User: My target is an MD-2-related lipid-recognition domain-containing protein from Glossina: MFKVSAFLILFYISNLSLKGFQAMVITKKTWTYELLSCTLESEDPDKFNGEIKVKHLTRTDLALTGFAELNYDIAEGDGNTIEVLASRSSTGSESDYQLLPYSVPRQSIIKFLNELYKDMIMNSLSECSNLPVFTDKFAGPVEKKRYELDNCSFSDEAFPNHLPEGFYRIKAQIEGEVQWSVVVNVQVMKKDI

My starting design is a 63-residue minibinder: MSIEELERRVNAIPMTPELRQLKKQAQLKVAAHKRIQMSEEMKEELKQDIEEKLEVLEEMAAQ

The two are predicted to dock like this:
């Protein structure tokens, strides 16, 4: 089984005597990306609506700016759930997207906040948004209010060093009192090195 | 090695400027293993990636 390119392994071994260089090679990506869109869709705009815009601050740094109006409360046990699916297209054509074997299984939104959000998202957004911030456990509710992102930057340093080229779509689908979704489209390209 | 032991060892790595980026990458991969549903083959590949990053981290921290 190979999950790291033979190129990086060979390069790493040949430079083992330089620990700083060694660390830089391990973290260097073979790909770049462009965030194409972040779209909010809602079956009932009176209960949920918003608009998020994407911009590049640099080639590797993105900023999200916008808002979401949540006009209902989301509490534990109220039947409001989230599922996250990923798909990829080699061409970018709508008919060519195929589901990837990765998902966040449908679960309560409160569980999602306490698990994946806490572990992977909260710290990235805590200084640029009014999304929930907590240290131990989020008991809820997610209060109805206007949630805002103000130039929220994400680093790509958490992503794997090797990722197949193509167009990726990540969809977070919320269901319960209202059906709505957040859809992020990304293009991954090979670096010129 | 179990994902629980990998998590413990990754979390024990000091958060120094030299180690921070690789430690954060390892921590995010541990989180992905815990929170994202994927095939057993993919989980094993992710564990091996975490193990490789941990080996580098522990070696660097020991100097």
């Amino acid at each position: 089984m190979f999950k790291v390119s033979a190129f990086l392994i060979l390069f790493y071994i040949s430079n083992l005597s330089l620990k700083g260089f060694q660390a830089m090679v391990i973290t260097k990506k073979t790909w770049t990306y462009e965030l194409l869109s972040c779209t909010l869709e809602s079956e009932d705009p009176d209960k949920f609506n918003g608009e998020i815009k994407v911009k590049h601050l640099t080639r590797t740094d993105l900023a999200l700016t916008g808002f979401a109006e949540l006009n209902y409360d989301i509490a534990e046990g109220d039947g409001n759930t989230i599922e996250v699916l990923a798909s990829r297209s080699s061409t970018g054509s709508e008919s060519d997207y195929q589901l990837l074997p990765y998902s966040v299984p449908r679960q309560s939104i409160i569980k999602f906040l306490n698990e994946l959000y806490k572990d992977m998202i909260m710290n990235s957004l805590s200084e640029c948004s009014n999304l929930p911030v907590f240290t131990d456990k989020f008991a809820g509710p997610v209060e109805k209010k206007r949630y805002e992102l103000d130039n929220c930057s994400f680093s790509d340093e958490a992503f794997p060093n090797h990722l197949p080229e193509g167009f990726y779509r990540i969809k977070a689908q919320i269901e319960g009192e209202v059906q709505w979704s957040v859809v992020v489209n990304v293009q991954v390209m090979k670096k010129d090195i | 090695m179990s994902i629980e032991e990998l998590e413990r060892r990754v979390n024990a790595i000091p958060m120094t400027p030299e180690l921070r980026q690789l430690k954060k990458q390892a921590q995010l991969k541990v989180a992905a293993h815990k929170r994202i549903q994927m095939s057993e083959e993919m989980k094993e590949e992710l564990k091996q990636d975490i193990e490789e990053k941990l080996e580098v981290l522990e070696e660097m921290a020991a100097q």

How does it sit?

Expert: Mostly on its second helix, where Gln25 meets target Thr27 and Glu157, Leu28 and Ala31 cover Met120, and Arg35 forms salt bridges with Glu115 and Asp119. Binder Gln37, Met38 and Met42 line the target loop from Pro101 to Pro105. All structures and outcomes here are computed, not measured in an assay.

User: Take that as the reference. Binder Glu45, in helix 3, has no steady target contact. If we change it to Val, should we expect improvement?

Expert: Yes, improvement is expected. Val45 makes no steady contact either, but the pose shifts: binder Lys29 gains hydrogen bonds to target Glu157 and Asn161, and binder Asp49 to Asn161. The benefit seems indirect. This becomes the reference.

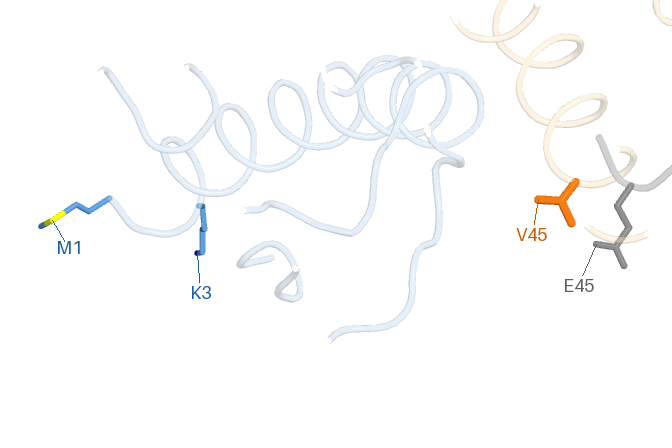
Glu45 to Val near target Met1 and Lys3, with the old side chain gray, the new orange and target residues blue. Throughout, dashed lines are the polar contacts of just the one model drawn; the text goes by what most predictions agree on, which may be fewer bonds.

User: Arg35 pairs with the target's acids, and Asp49 bonds to Asn161. Does Arg35 to Tyr with Asp49 to Thr strengthen binding?

Expert: No, predicted binding stays roughly level. Tyr35 lies against target Glu115, Leu116 and Asp119, hydrogen-bonding to the last, while Thr49 loses Asn161 in a shifted pose. Gains and losses may cancel.

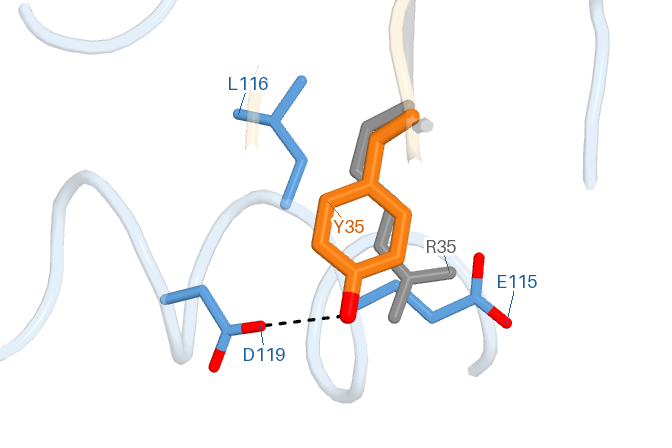
Arg35 to Tyr beside target Glu115, Leu116 and Asp119.

User: Loop residue Gln37 bonds to target Ser103 and touches Pro105. With Gln37 to Lys added to those two changes, is the binder stronger or weaker?

Expert: Neither; it is predicted to be comparable to the reference. Lys37 keeps Pro105 and the backbone-to-backbone bond with Ser103, which needs no particular side chain.

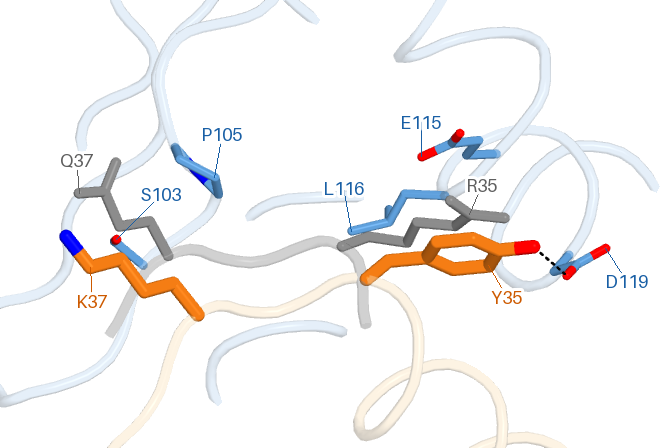
Arg35 to Tyr and Gln37 to Lys with target Ser103, Pro105, Glu115, Leu116 and Asp119.

User: At those same Ser103 and Asn161 contacts, should we expect Gln37 to Ser with Asp49 to Ile to help?

Expert: No, expect a large decline, with no reliable placement on the target. The Thr49 mutants tolerate losing Asn161, so that loss alone is an unlikely explanation.

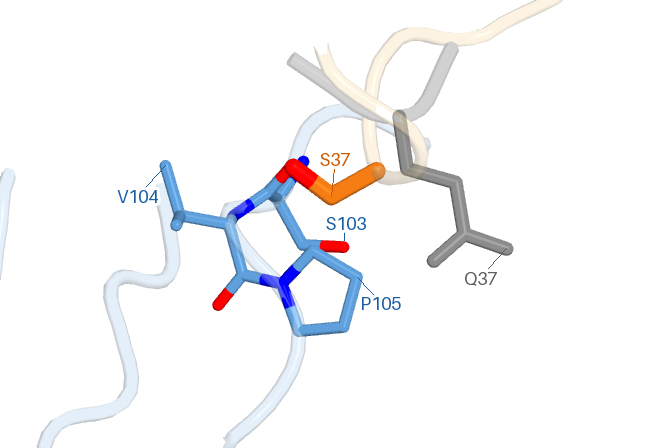
Gln37 to Ser, laid onto the reference pose, near target Ser103, Val104 and Pro105.

User: Met38 and Met42 touch target Tyr102, and Met42 also Pro160. Do Gln37 to Ser, Met38 to Leu and Met42 to Trp strengthen the hold?

Expert: No, predicted binding gets weaker. Ser37 and Leu38 keep the main contacts, and Trp42 adds target Leu163 and a hydrogen bond to Tyr102. However, binder Lys29 loses its bond to Asn161, perhaps because the bulky ring disturbs the fit.

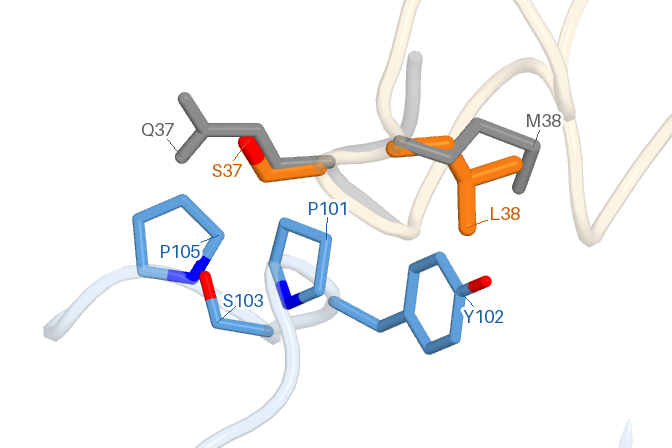
Gln37 to Ser and Met38 to Leu with target Pro101, Tyr102, Ser103 and Pro105.

User: Glu52, in helix 3, rests against target Ile26. Stronger or weaker with Glu52 to Leu, Arg35 to Tyr and Gln37 to Lys?

Expert: Stronger, by prediction. Tyr35 and Lys37 sit as in the earlier mutants, and Leu52 gives Ile26 a nonpolar partner, plausibly a better match than an acid. No change can claim sole credit, and all three enter the reference.

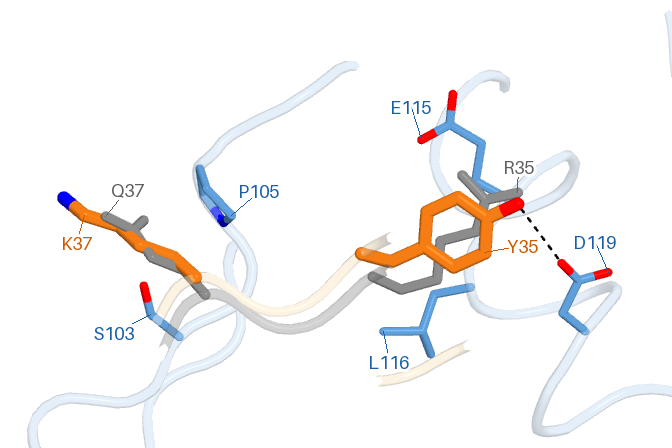
Arg35 to Tyr and Gln37 to Lys facing target Ser103, Pro105, Glu115, Leu116 and Asp119.

User: Glu59 only grazes target Gln22. Should we expect a gain from Glu59 to Asp?

Expert: No, expect no meaningful change. The pose shifts and the shorter acid finds no steady partner, but there is little to lose here.

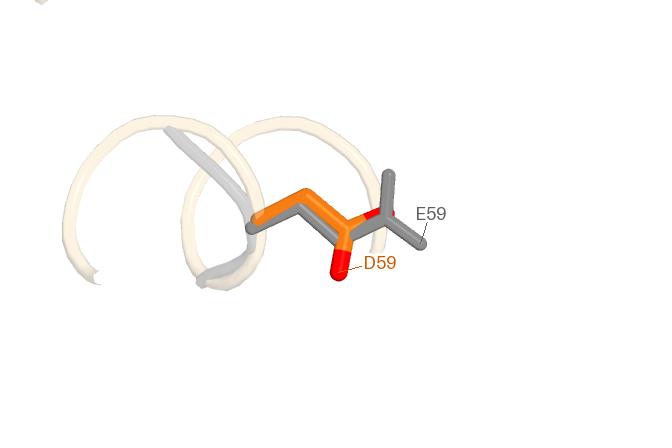
Glu59 to Asp, with the old binder laid onto the new pose and no target residue close enough to draw.

User: Ala31 touches target Asp119 and Met120, and terminal Gln63 touches Lys19. Does Ala31 to Gly with Gln63 to Leu strengthen binding?

Expert: Yes, it strengthens predicted binding. Gly31 just brushes Met120, Leu63 meets target Leu16, and binder Met60 gains Ala23. Either the nonpolar tip or the extra room at 31 could help. Both changes join the reference.

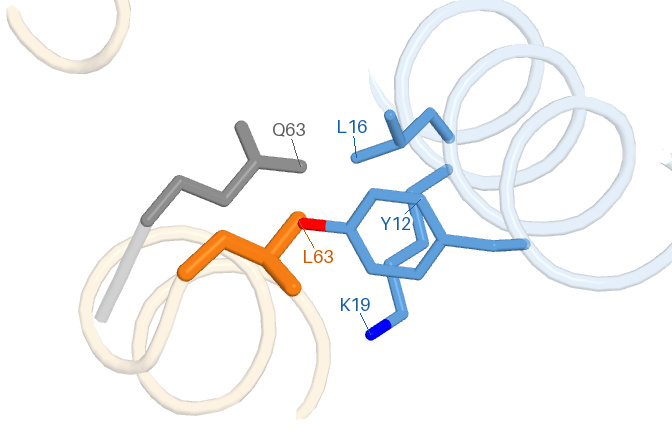
Gln63 to Leu near target Tyr12, Leu16 and Lys19.

User: If Leu63, now against Leu16, goes back to Gln, is the result stronger or weaker?

Expert: Neither; the prediction is comparable, although the Leu16 and Ala23 contacts go. That points toward Gly31 as the more useful change. The reference keeps Leu63.

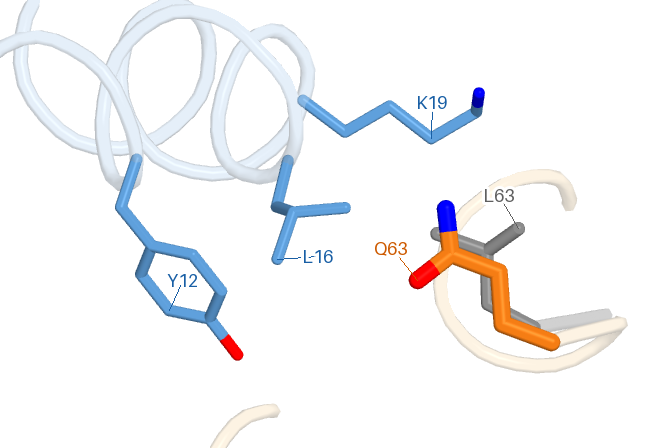
Leu63 to Gln near target Tyr12, Leu16 and Lys19.

User: Leu28 touches target Met120, Glu157 and Ala158, and Tyr35 spans Glu115, Leu116 and Asp119. Should we expect improvement from Leu28 to Lys with Tyr35 to Ala?

Expert: No, expect a steep decline, with no dependable pose. Putting a charge against Met120 and removing the ring could each undermine the central contact.

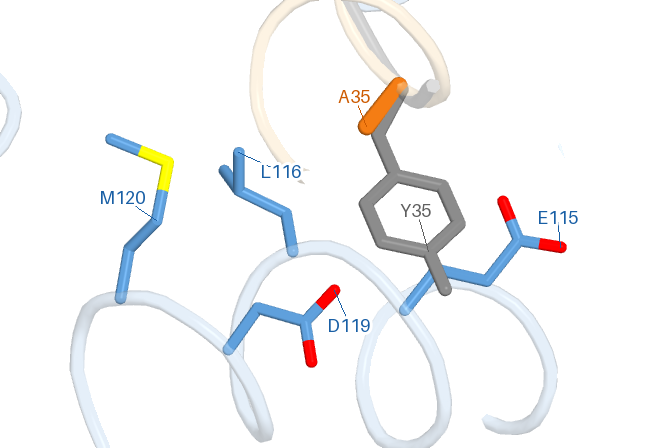
Tyr35 to Ala with target Glu115, Leu116, Asp119 and Met120.

User: Lys37 holds Ser103 and Pro105, Glu55 has no steady partner, and Leu63 meets Leu16. Do Lys37 to Gln, Glu55 to Ala and Leu63 to Gln tighten binding?

Expert: No, predicted binding stays about where it was. Gln37 keeps both contacts, Ala55 makes none, and Gln63 skims target Lys19. These side chains appear to matter little.

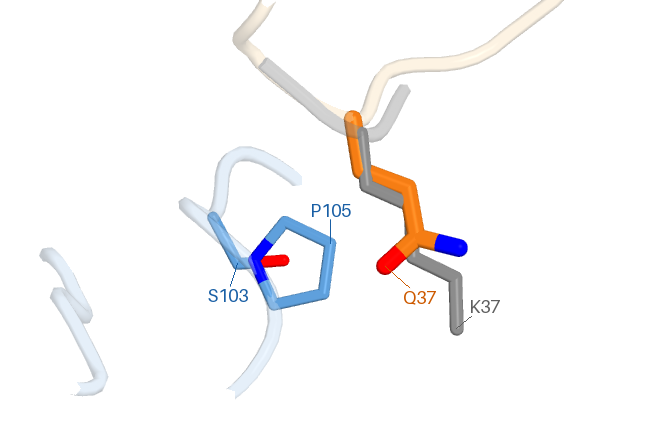
Lys37 to Gln beside target Ser103 and Pro105.

User: Glu7, in helix 1, sits near the like-charged target Asp119, and Leu22, in helix 2, touches Ile26 and Thr27. Stronger or weaker with Glu7 to Arg and Leu22 to Tyr?

Expert: Weaker, as modelled. Neither new residue keeps a steady contact, the pose shifts, and binder Gln25 loses Thr27. Lost packing probably outweighs any relief from repulsion.

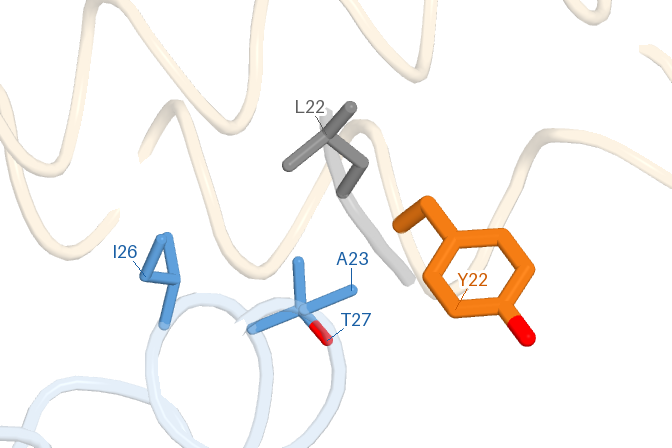
Leu22 to Tyr near target Ala23, Ile26 and Thr27.

User: Lys34 forms a salt bridge with target Asp119, Met38 touches Tyr102, and Leu52 now only grazes Ile26. Should we expect Lys34 to Leu, Met38 to Lys and Leu52 to Tyr to help?

Expert: No, expect a large decline. Lys38 and Tyr52 still reach their partners, but the salt bridge goes, as does binder Gln25's bond to Thr27. The missing charge at 34 and the new one at 38 are both suspects.

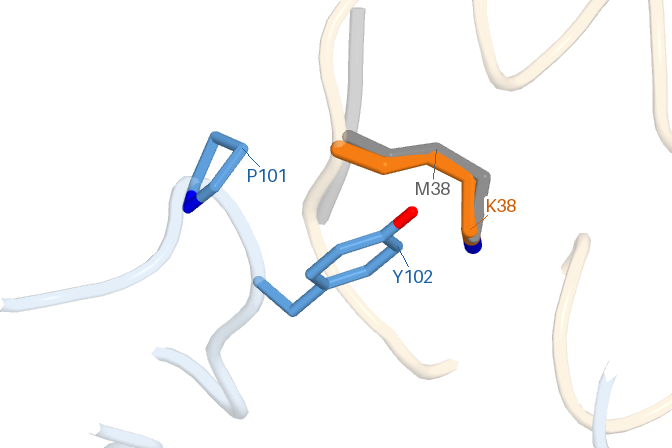
Met38 to Lys beside target Pro101 and Tyr102.

User: Tyr35 hydrogen-bonds to Asp119. Does Tyr35 to Arg alone strengthen the hold?

Expert: No, predicted binding weakens, even though the salt bridges to target Glu115 and Asp119 return. This isolates Tyr35 as the better choice here, probably because it combines broad ring packing with a hydrogen bond.

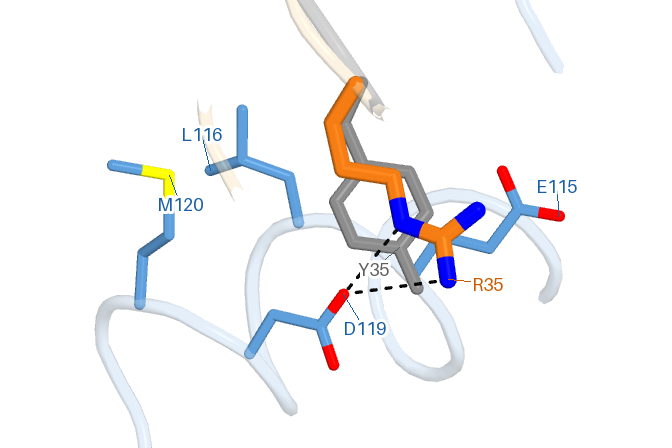
Tyr35 to Arg with target Glu115, Leu116, Asp119 and Met120.

User: Gln25 touches target Glu157 and bonds to Thr27's backbone, while Met38 meets Tyr102. Stronger or weaker with Gln25 to Leu and Met38 to Phe?

Expert: Weaker, in the prediction. Both keep their neighbors, but Leu25 cannot form that bond, and binder Leu22 and Lys53 let go of target Ile26. Either change could be responsible.

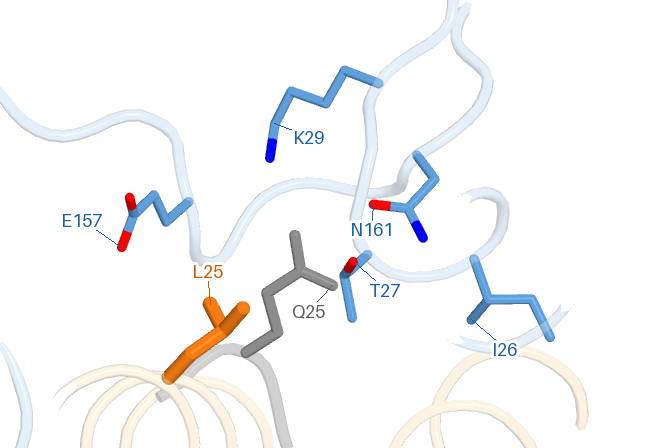
Gln25 to Leu among target Ile26, Thr27, Lys29, Glu157 and Asn161.

User: Gln21 touches target Thr27, and Tyr35 bonds to Asp119. Should we expect improvement from Gln21 to Glu with Tyr35 to Leu?

Expert: No, expect a sharp decline. Glu21 lands near the like-charged target Glu157, and Leu35 keeps Glu115 and Leu116 but loses Asp119. Repulsion and the lost bond may both contribute.

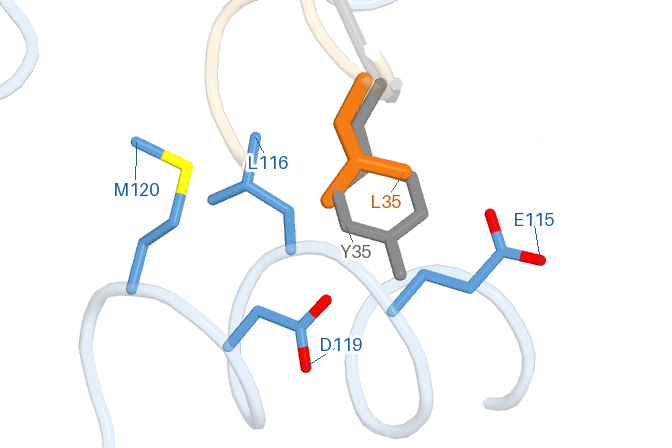
Tyr35 to Leu with target Glu115, Leu116, Asp119 and Met120.

User: Glu59 now rests against target Lys19. Does Glu59 to Ser strengthen binding?

Expert: No, predicted binding is roughly unchanged. Ser59 still touches Lys19, so the charge seems dispensable.

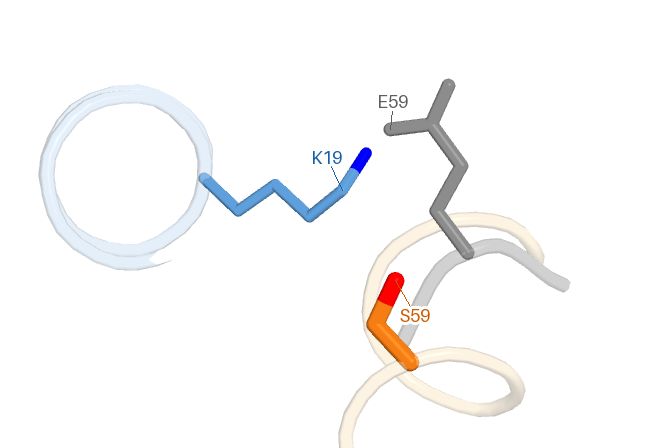
Glu59 to Ser beside target Lys19.

User: Gln25 has that bond to Thr27. Stronger or weaker with Gln25 to Ala?

Expert: Neither; it is predicted to be comparable. Ala25 keeps only Glu157, and binder Leu22 and Lys53 again release Ile26, while Asp49 gains Asn161 and Leu52 gains Thr27. The bond looks replaceable, so the Leu25 and Phe38 mutant may suffer more from side-chain bulk or shape.

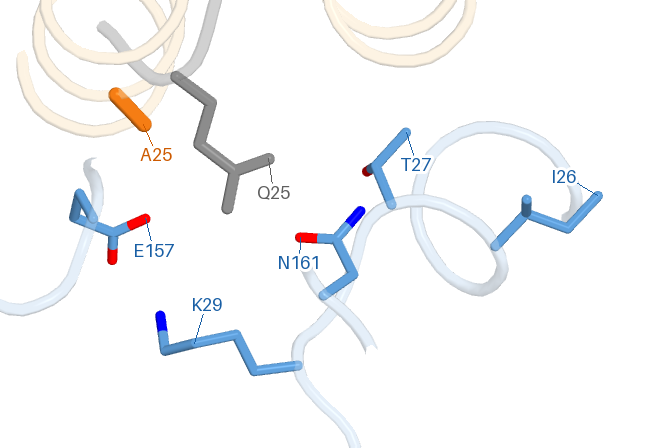
Gln25 to Ala among target Ile26, Thr27, Lys29, Glu157 and Asn161.

User: Which design comes out best, and what does this target want?

Expert: The reference carrying Gly31, Tyr35, Lys37, Val45, Leu52 and Leu63, which is predicted to bind far better than the start: MSIEELERRVNAIPMTPELRQLKKQAQLKVGAHKYIKMSEEMKEVLKQDIELKLEVLEEMAAL

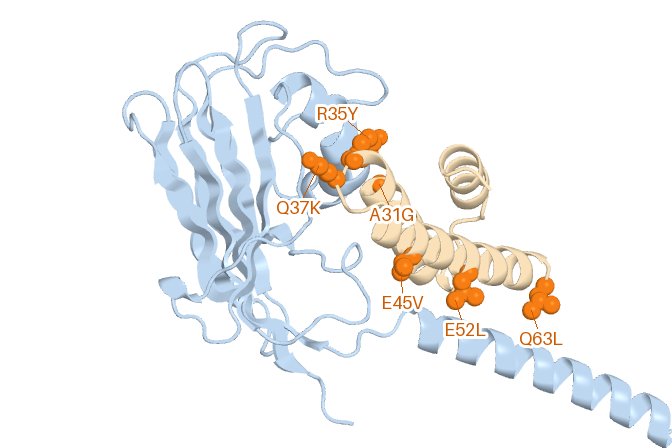
The final complex, target pale blue and binder pale orange, with side chains that differ from the start as orange spheres.

The predictions favor an interface centered on binder helix 2. The clearest preference is Tyr35, covering target Glu115 and Leu116 and bonding to Asp119. Around it they favor Lys34 for Asp119, nonpolar Leu28 for Met120, Leu22 for Ile26 and Thr27, and Met38 and Met42 for Tyr102, though that evidence comes from combined changes. Gly31 and Val45 seem to help indirectly. Position 37 works largely through its backbone, and 59 and 63 tolerate the substitutions tried.

They disfavor Arg at 35 and, less certainly, Ala or Leu there, a charge at 28 or 38, an acid at 21 near target Glu157, and large rings at 22, 38 or 42.